# Nanobody substitutions against a SWIM-type domain-containing protein

The target, a SWIM-type domain-containing protein from an Acidobacteriota bacterium: MFILKGIEQLTNAISKAKKIRPRVEFDRFGRYRVSGSKGGYYTVICKKSDNNYKTVECTCKGAEQGLACYHAAAALSLHIGLARRQQTAE

The starting nanobody, numbered sequentially like the target: QVQLQESGGGLVQAGGSLRLSCAASGRTSSILMMGWFRQAPGKEREFVATIAWYVDSTYYTDSVKGRFTISRDNAKNTVYLQMNSLKPDDTAVYYCAALTFYQPYASDENDYKYWGQGTQVTVSS

In silico complex, binder last:
């Protein structure tokens, strides 16, 4: 799990996601399944906490150390689009 | 269990325009991208365009850039292909297809899970 503070913390993860181009499946708002390089899927959870921090969790081994993984970067691209759509639809 | 139905095909003169529609029904909540493919007689099916359902992301094959526009109407579960400046080489059966995952530049037909029956577009000189 990590707190999303800015795009700069995602630079390496975004670069890796562009190369790997993982598949992102939608489960529900804030919960996504992202393909891994070995054929499995990882769950990414995007939340807003009680004090307005945005947190991202992933079930991959890299995320256990609090690092931003490429699965989180890929899921965030879809999540941000969904969040903007909800704001526009009011 | 998603059904796709194309419409809007027909005969048009070179330089003309045509708008294809593809209506999705069934378990449409599983759709994350929709696209168009085409198959000319004696040729393999090729990618034309794709659009993400919830993200502002479109992608086109090079031969249609600037002439074709893919768009969507989420309320109607429908995707459109506006085809302008049509050429005889655009003559083909056009297929609508749907993906259950999001991936930018999703141009591989083998990844698309649901397919329509196709609609014929014929461009005469």
């Amino acid at each position: 799990m990590f707190i999303l503070k800015g795009i700069e913390q995602l630079t390496n993860a975004i670069s890796k996601a562009k190369k790997i181009r993982p598949r992102v499946e939608f489960d529900r708002f804030g919960r996504y399944r992202v393909s891994g390089s070995k054929g499995g899927y990882y769950t990414v959870i995007c939340k807003k906490s009680d004090n307005n921090y945005k947190t991202v969790e992933c079930t991959c081994k890299g995320a256990e150390q609090g690092l931003a993984c490429y699965h989180a970067a890929a899921a965030l691209s879809l999540h941000i689009g969904l969040a903007r759509r909800q704001q526009t639809a009011e | 269990q998603v059904q796709l139905q194309e419409s809007g095909g027909g005969l048009v003169q070179a330089g003309g325009s045509l708008r294809l529609s593809c209506a999705a029904s069934g378990r449409t909540s599983s759709i994350l991208m929709m696209g168009w493919f085409r198959q000319a007689p004696g040729k393999e099916r090729e990618f034309v365009a794709t659009i993400a359902w919830y993200v502002d992301s479109t992608y086109y094959t090079d031969s249609v850039k600037g002439r074709f526009t893919i768009s969507r109407d989420n309320a109607k579960n429908t995707v459109y292909l506006q085809m302008n400046s049509l050429k005889p080489d655009d003559t083909a059966v056009y297929y609508c297809a749907a993906l259950t995952f999001y991936q930018p530049y999703a141009s591989d037909e083998n990844d698309y899970k649901y397919w329509g029956q196709g609609t014929q577009v014929t461009v005469s000189s």

All structures and effects described here are computed predictions, and none has been measured experimentally.

1. The binder's Y54, in CDR2, rests against L82 and R85 on a target helix. Would Y54V be predicted to help or hurt the interaction? Hurt, so the starting sequence remains the working design. Valine loses L82 and only grazes R85, probably because it is too short to reach across the helix. New contacts elsewhere, from Y102 to target S77 and Y105 to target K18, do not compensate.

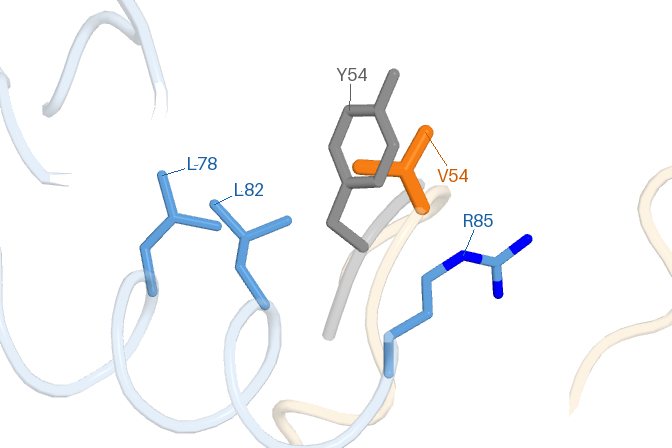
Y54V near target L78, L82 and R85, with the old side chain gray, the new one orange and target residues blue. The close-ups each come from a single predicted structure, whose polar contacts are dashed; the description keeps to bonds found in a majority of the models.

2. F101, in the binder's CDR3, lies against target R23 and E25. How would F101W change modelled engagement? It strengthens engagement, and this mutant becomes the working design. Tryptophan touches the same residues, but its larger ring plausibly covers more of their long side chains.

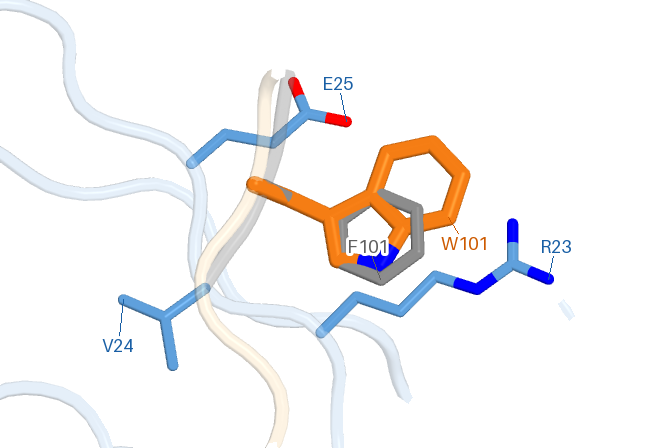
F101W beside target R23, V24 and E25.

3. The binder's T100, in CDR3, has no consistent target contact, while W101 covers target R23 and E25. How does the T100K/W101D mutant stack up against the working design on predicted binding? Far behind, with no reliable placement on the target. Trading a broad ring for a small acid near E25 is a plausible cause, but the paired substitutions cannot be separated.

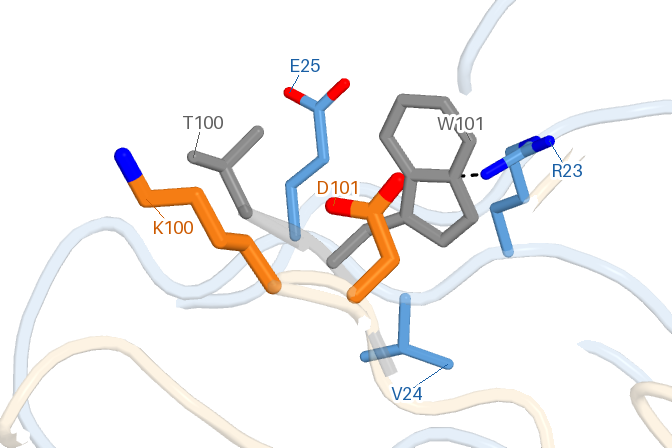
T100K and W101D with target R23, V24 and E25.

4. Would T100V, at that same non-contacting binder position, be expected to help or hurt? Neither, really, and threonine stays. The similarly shaped valine also makes no lasting contact, suggesting that the hydroxyl matters little. A hydrogen bond from framework N74 to target R85 disappears without evident cost.

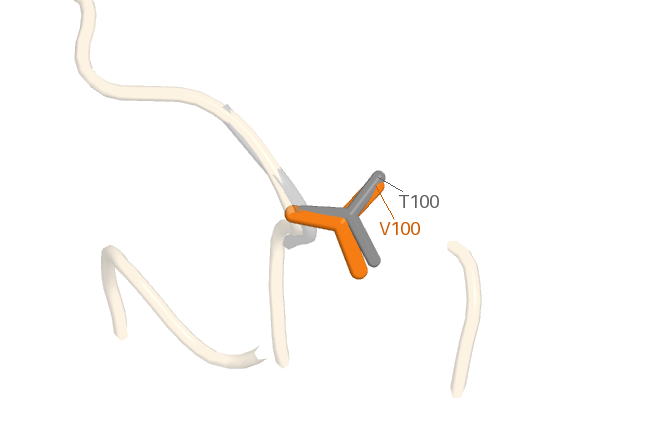
T100V, with no target residue close enough to draw.

5. The binder's Y102, in CDR3, forms a backbone-to-backbone hydrogen bond with target strand residue V24 and nestles against V24 and helix residue L78. How would Y102R change predicted engagement? It weakens engagement greatly, leaving no trustworthy model of the complex. A flexible, charged side chain probably suits this hydrophobic spot poorly.

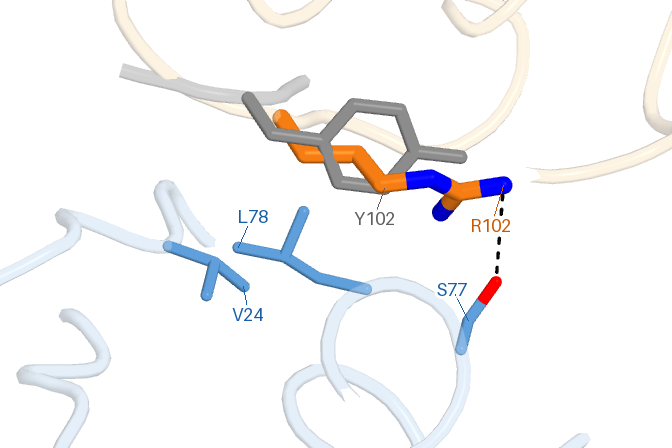
Y102R among target V24, S77 and L78.

6. Y102F removes only the hydroxyl from that ring beside target V24 and L78. How does this mutant compare with the working design on computed binding? It falls behind. Phenylalanine keeps the backbone bond and both contacts and adds target S77, while binder N74 loses its hydrogen bond to target R85. The hydroxyl seems useful, though these contacts do not clearly show why.

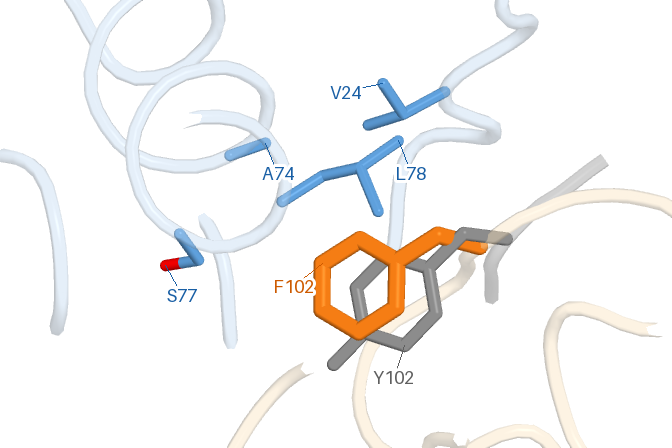
Y102F among target V24, A74, S77 and L78.

7. The binder's Q103, in CDR3, lies along target loop residue R21 and hydrogen-bonds to its backbone. Would Q103S help or hurt the predicted interaction? Hurt, badly: the binder no longer has a credible docked position. Serine can form hydrogen bonds, but is probably too short to make this one.

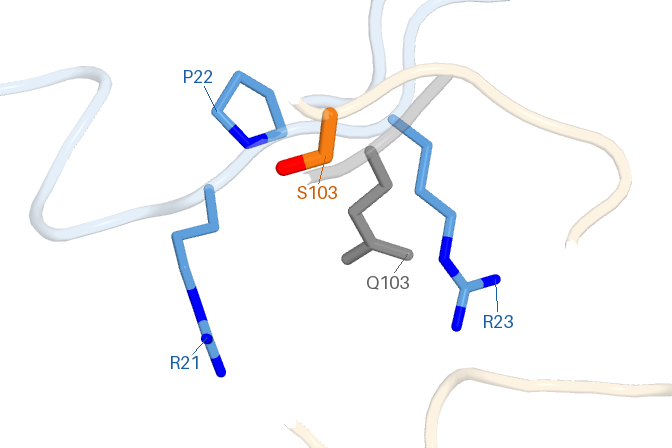
Q103S beside target R21, P22 and R23.

8. Q103M puts a side chain of similar length where glutamine bonds to the backbone of target R21. How would it change modelled engagement? It weakens engagement sharply, again with no dependable placement. Methionine lacks the amide, so together with serine it suggests that this position needs both reach and hydrogen bonding.

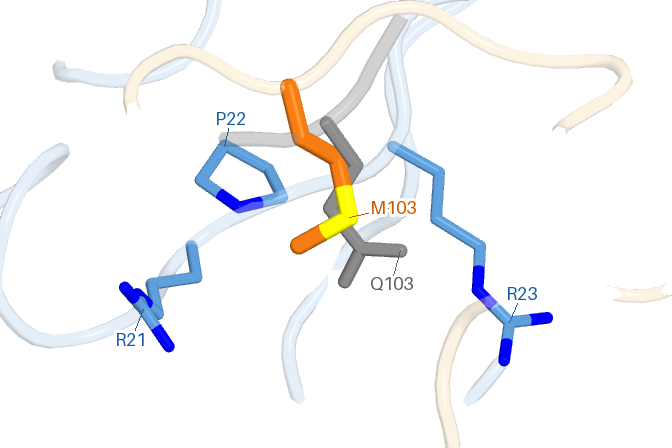
Q103M beside target R21, P22 and R23.

9. The binder's L32, in CDR1, touches target F26, and P104, in CDR3, brushes target R21. Where does the L32F/P104T mutant stand against the working design on predicted binding? Ahead of it, and both substitutions are carried forward. F32 reaches target L78 as well as F26, while T104 still only skims R21. A ring linking strand and helix is an appealing explanation, but neither substitution is tested alone.

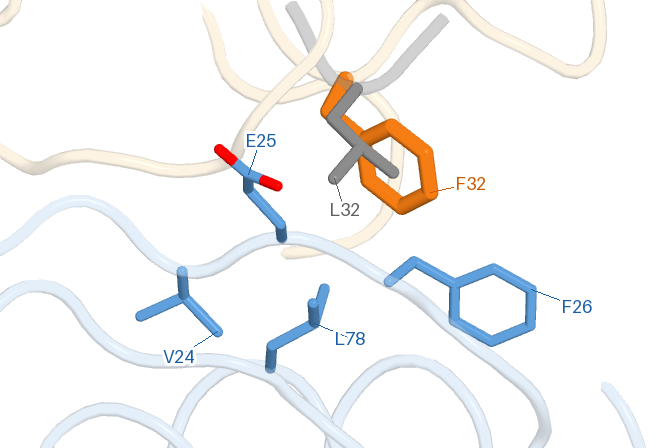
L32F with target V24, E25, F26 and L78.

10. The binder's W101 lies over target R23 and E25. Would W101R be predicted to help or hurt? Hurt, severely, and no convincing complex emerges. Arginine could in principle pair with E25, but it also brings positive charge near R23 and gives up the ring surface that this site appears to favor.

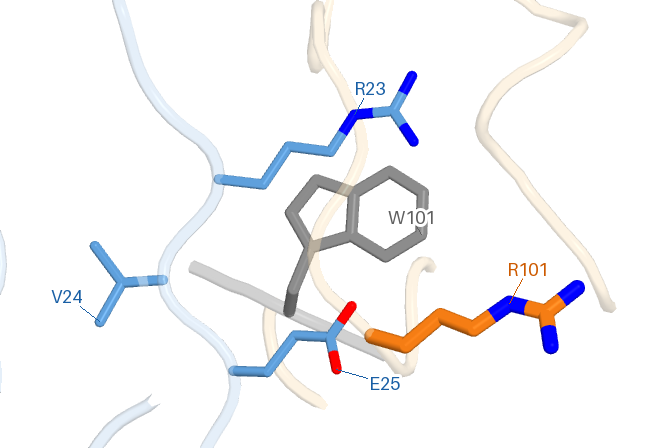
W101R laid onto the earlier design's pose, with target R23, V24 and E25.

11. The binder's Y102 sits against target V24 and L78, and Y105, also in CDR3, against target R21. How would Y102Q with Y105N change expected engagement? It weakens engagement drastically, and the binder's position becomes uncertain. Losing the ring at 102 would fit the arginine result, although this pair cannot apportion the effect.

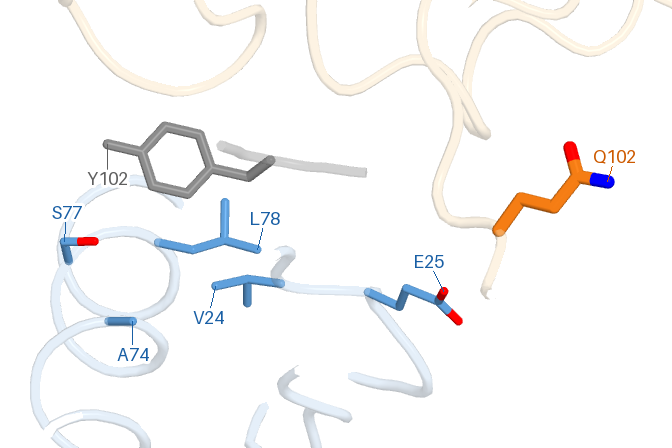
Y102Q laid onto the earlier design's pose, with target V24, E25, A74, S77 and L78.

12. The binder's F32 contacts target F26 and L78, while Q103 bonds to the backbone of target R21. How does the F32W/Q103V mutant stack up on modelled binding? Far behind the working design. W32 keeps its partners, and V103 touches R21 without the hydrogen bond. Contacts along the target helix also shift: binder Y54 trades its packing with L82 and R85 for a backbone hydrogen bond to R85, V55 gains G81 and L82, and N74 leaves R85. The missing amide fits earlier results at 103, but tryptophan's bulk may contribute too.

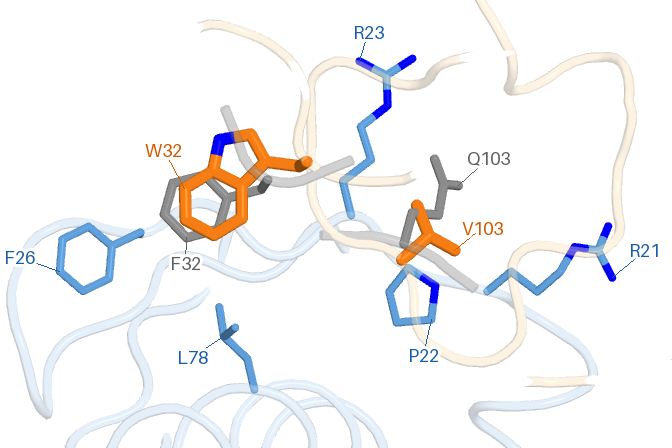
F32W and Q103V with target R21, P22, R23, F26 and L78.

13. Would Y102E, replacing the binder's ring against target V24 and L78, help or hurt the computed interaction? Hurt, by a wide margin, with no reliable docking. Since both charges fare poorly here and phenylalanine costs less, the site probably wants an aromatic ring against its nonpolar surface.

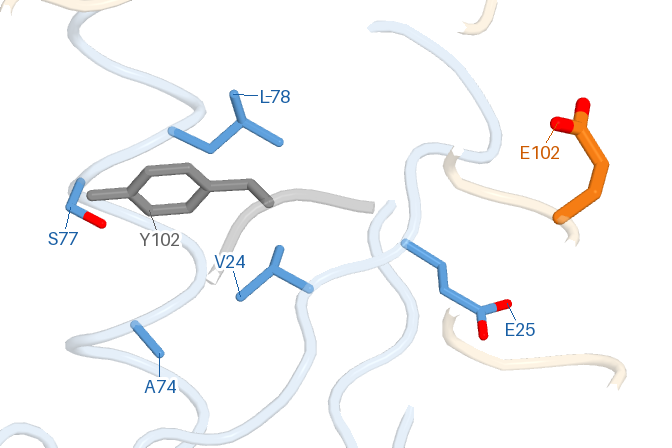
Y102E laid onto the earlier design's pose, with target V24, E25, A74, S77 and L78.

14. F32Y adds a hydroxyl to the binder's ring beside target F26 and L78. How would it change predicted engagement? It weakens engagement greatly. Both contacts persist, binder Y102 gains a hydrogen bond to target S77, and binder N74 loses touch with target R85. These changes hardly explain so large a drop, but the hydroxyl may be crowded or buried without a partner.

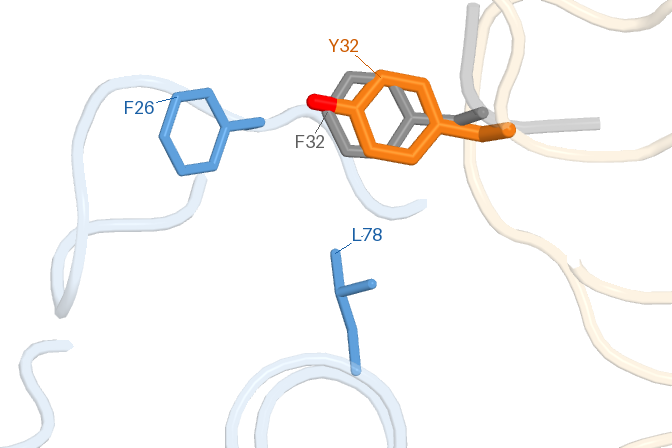
F32Y beside target F26 and L78.

15. W101F restores the binder's original residue where tryptophan meets target R23 and E25. How does this mutant compare with the working design on expected binding? It trails. The partners are unchanged, so, as in the second mutant, the larger ring's coverage is the likely difference.

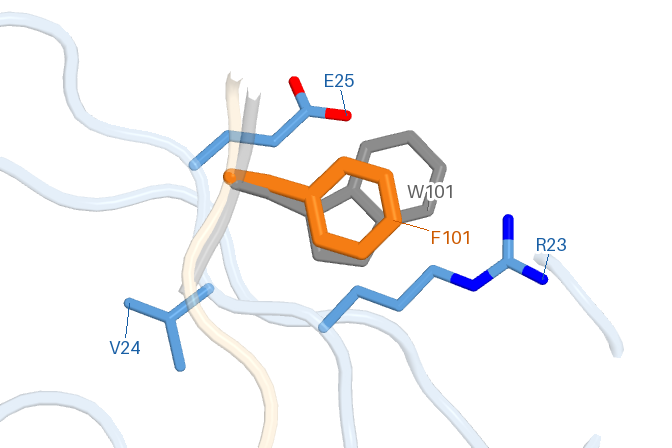
W101F beside target R23, V24 and E25.

16. The binder's Y105 leans on target R21. Would Y105G be predicted to help or hurt? Help, and the mutant becomes the working design. Glycine has only a faint contact with R21, but Y59 in CDR2 now meets that arginine, and Y102 adds target S77. Removing the ring, or freeing the backbone, may let the binder's loops settle more snugly.

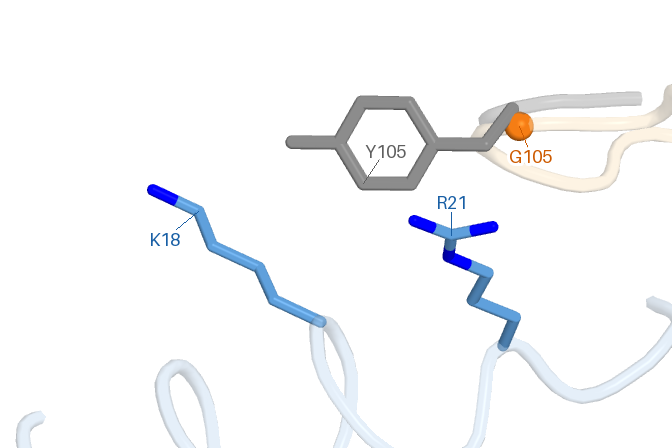
Y105G near target K18 and R21.

17. The binder's V55, in CDR2, touches target L78. How would V55L change modelled engagement? It weakens engagement markedly, so valine stays. Leucine keeps L78 and reaches target G81, but binder Y59 loses target R21, and framework R72 comes near the like-charged target R85. The longer side chain may nudge the binder out of its preferred seat.

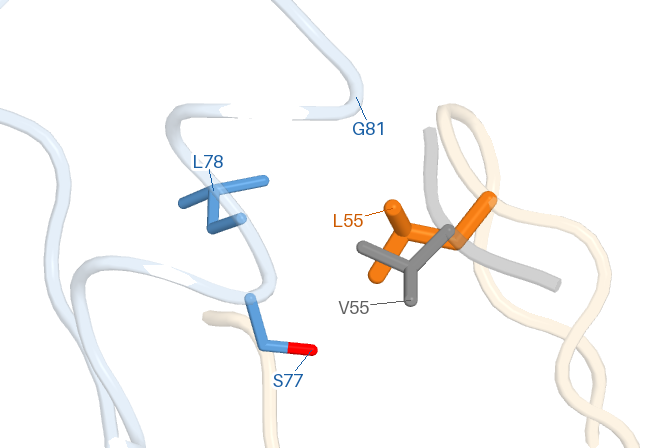
V55L beside target S77, L78 and G81.

The best design overall carries L32F, F101W, P104T and Y105G, and is predicted to bind far better than the start, with a confidently modelled interface: QVQLQESGGGLVQAGGSLRLSCAASGRTSSIFMMGWFRQAPGKEREFVATIAWYVDSTYYTDSVKGRFTISRDNAKNTVYLQMNSLKPDDTAVYYCAALTWYQTGASDENDYKYWGQGTQVTVSS

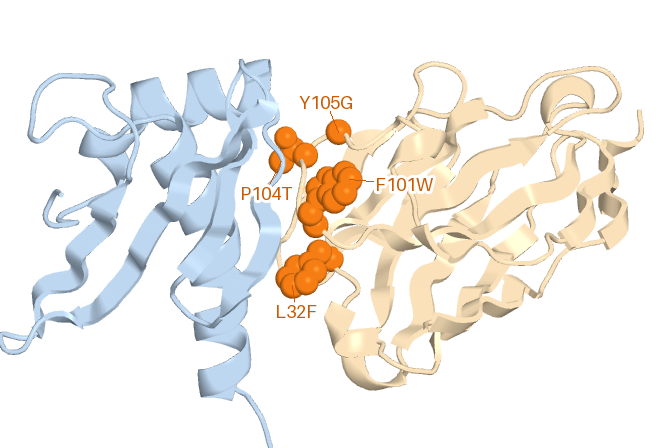
The final complex, with the target pale blue, the binder pale orange and side chains that differ from the start as orange spheres.

Against this target, the predictions favor an interface centered on binder positions 101 to 103. They prefer tryptophan at 101 over target R23 and E25, tyrosine at 102 against target V24, S77 and L78 with a backbone bond to V24, and glutamine at 103 bonding to the backbone of target R21. Around that core, they favor phenylalanine at 32 (introduced alongside T104) against target F26 and L78, tyrosine at 54 along the target helix, a compact valine at 55 and glycine at 105. Binder D111 forms a salt bridge with target R23, and binder Y59 and N74 touch target R21 and R85 respectively, though none of these is varied.

The predictions argue against charge at 101 or 102, losing the amide at 103, adding a hydroxyl at 32, shrinking 54 and lengthening 55. An extra contact is no guarantee of better predicted binding: how well a side chain fits appears to matter more.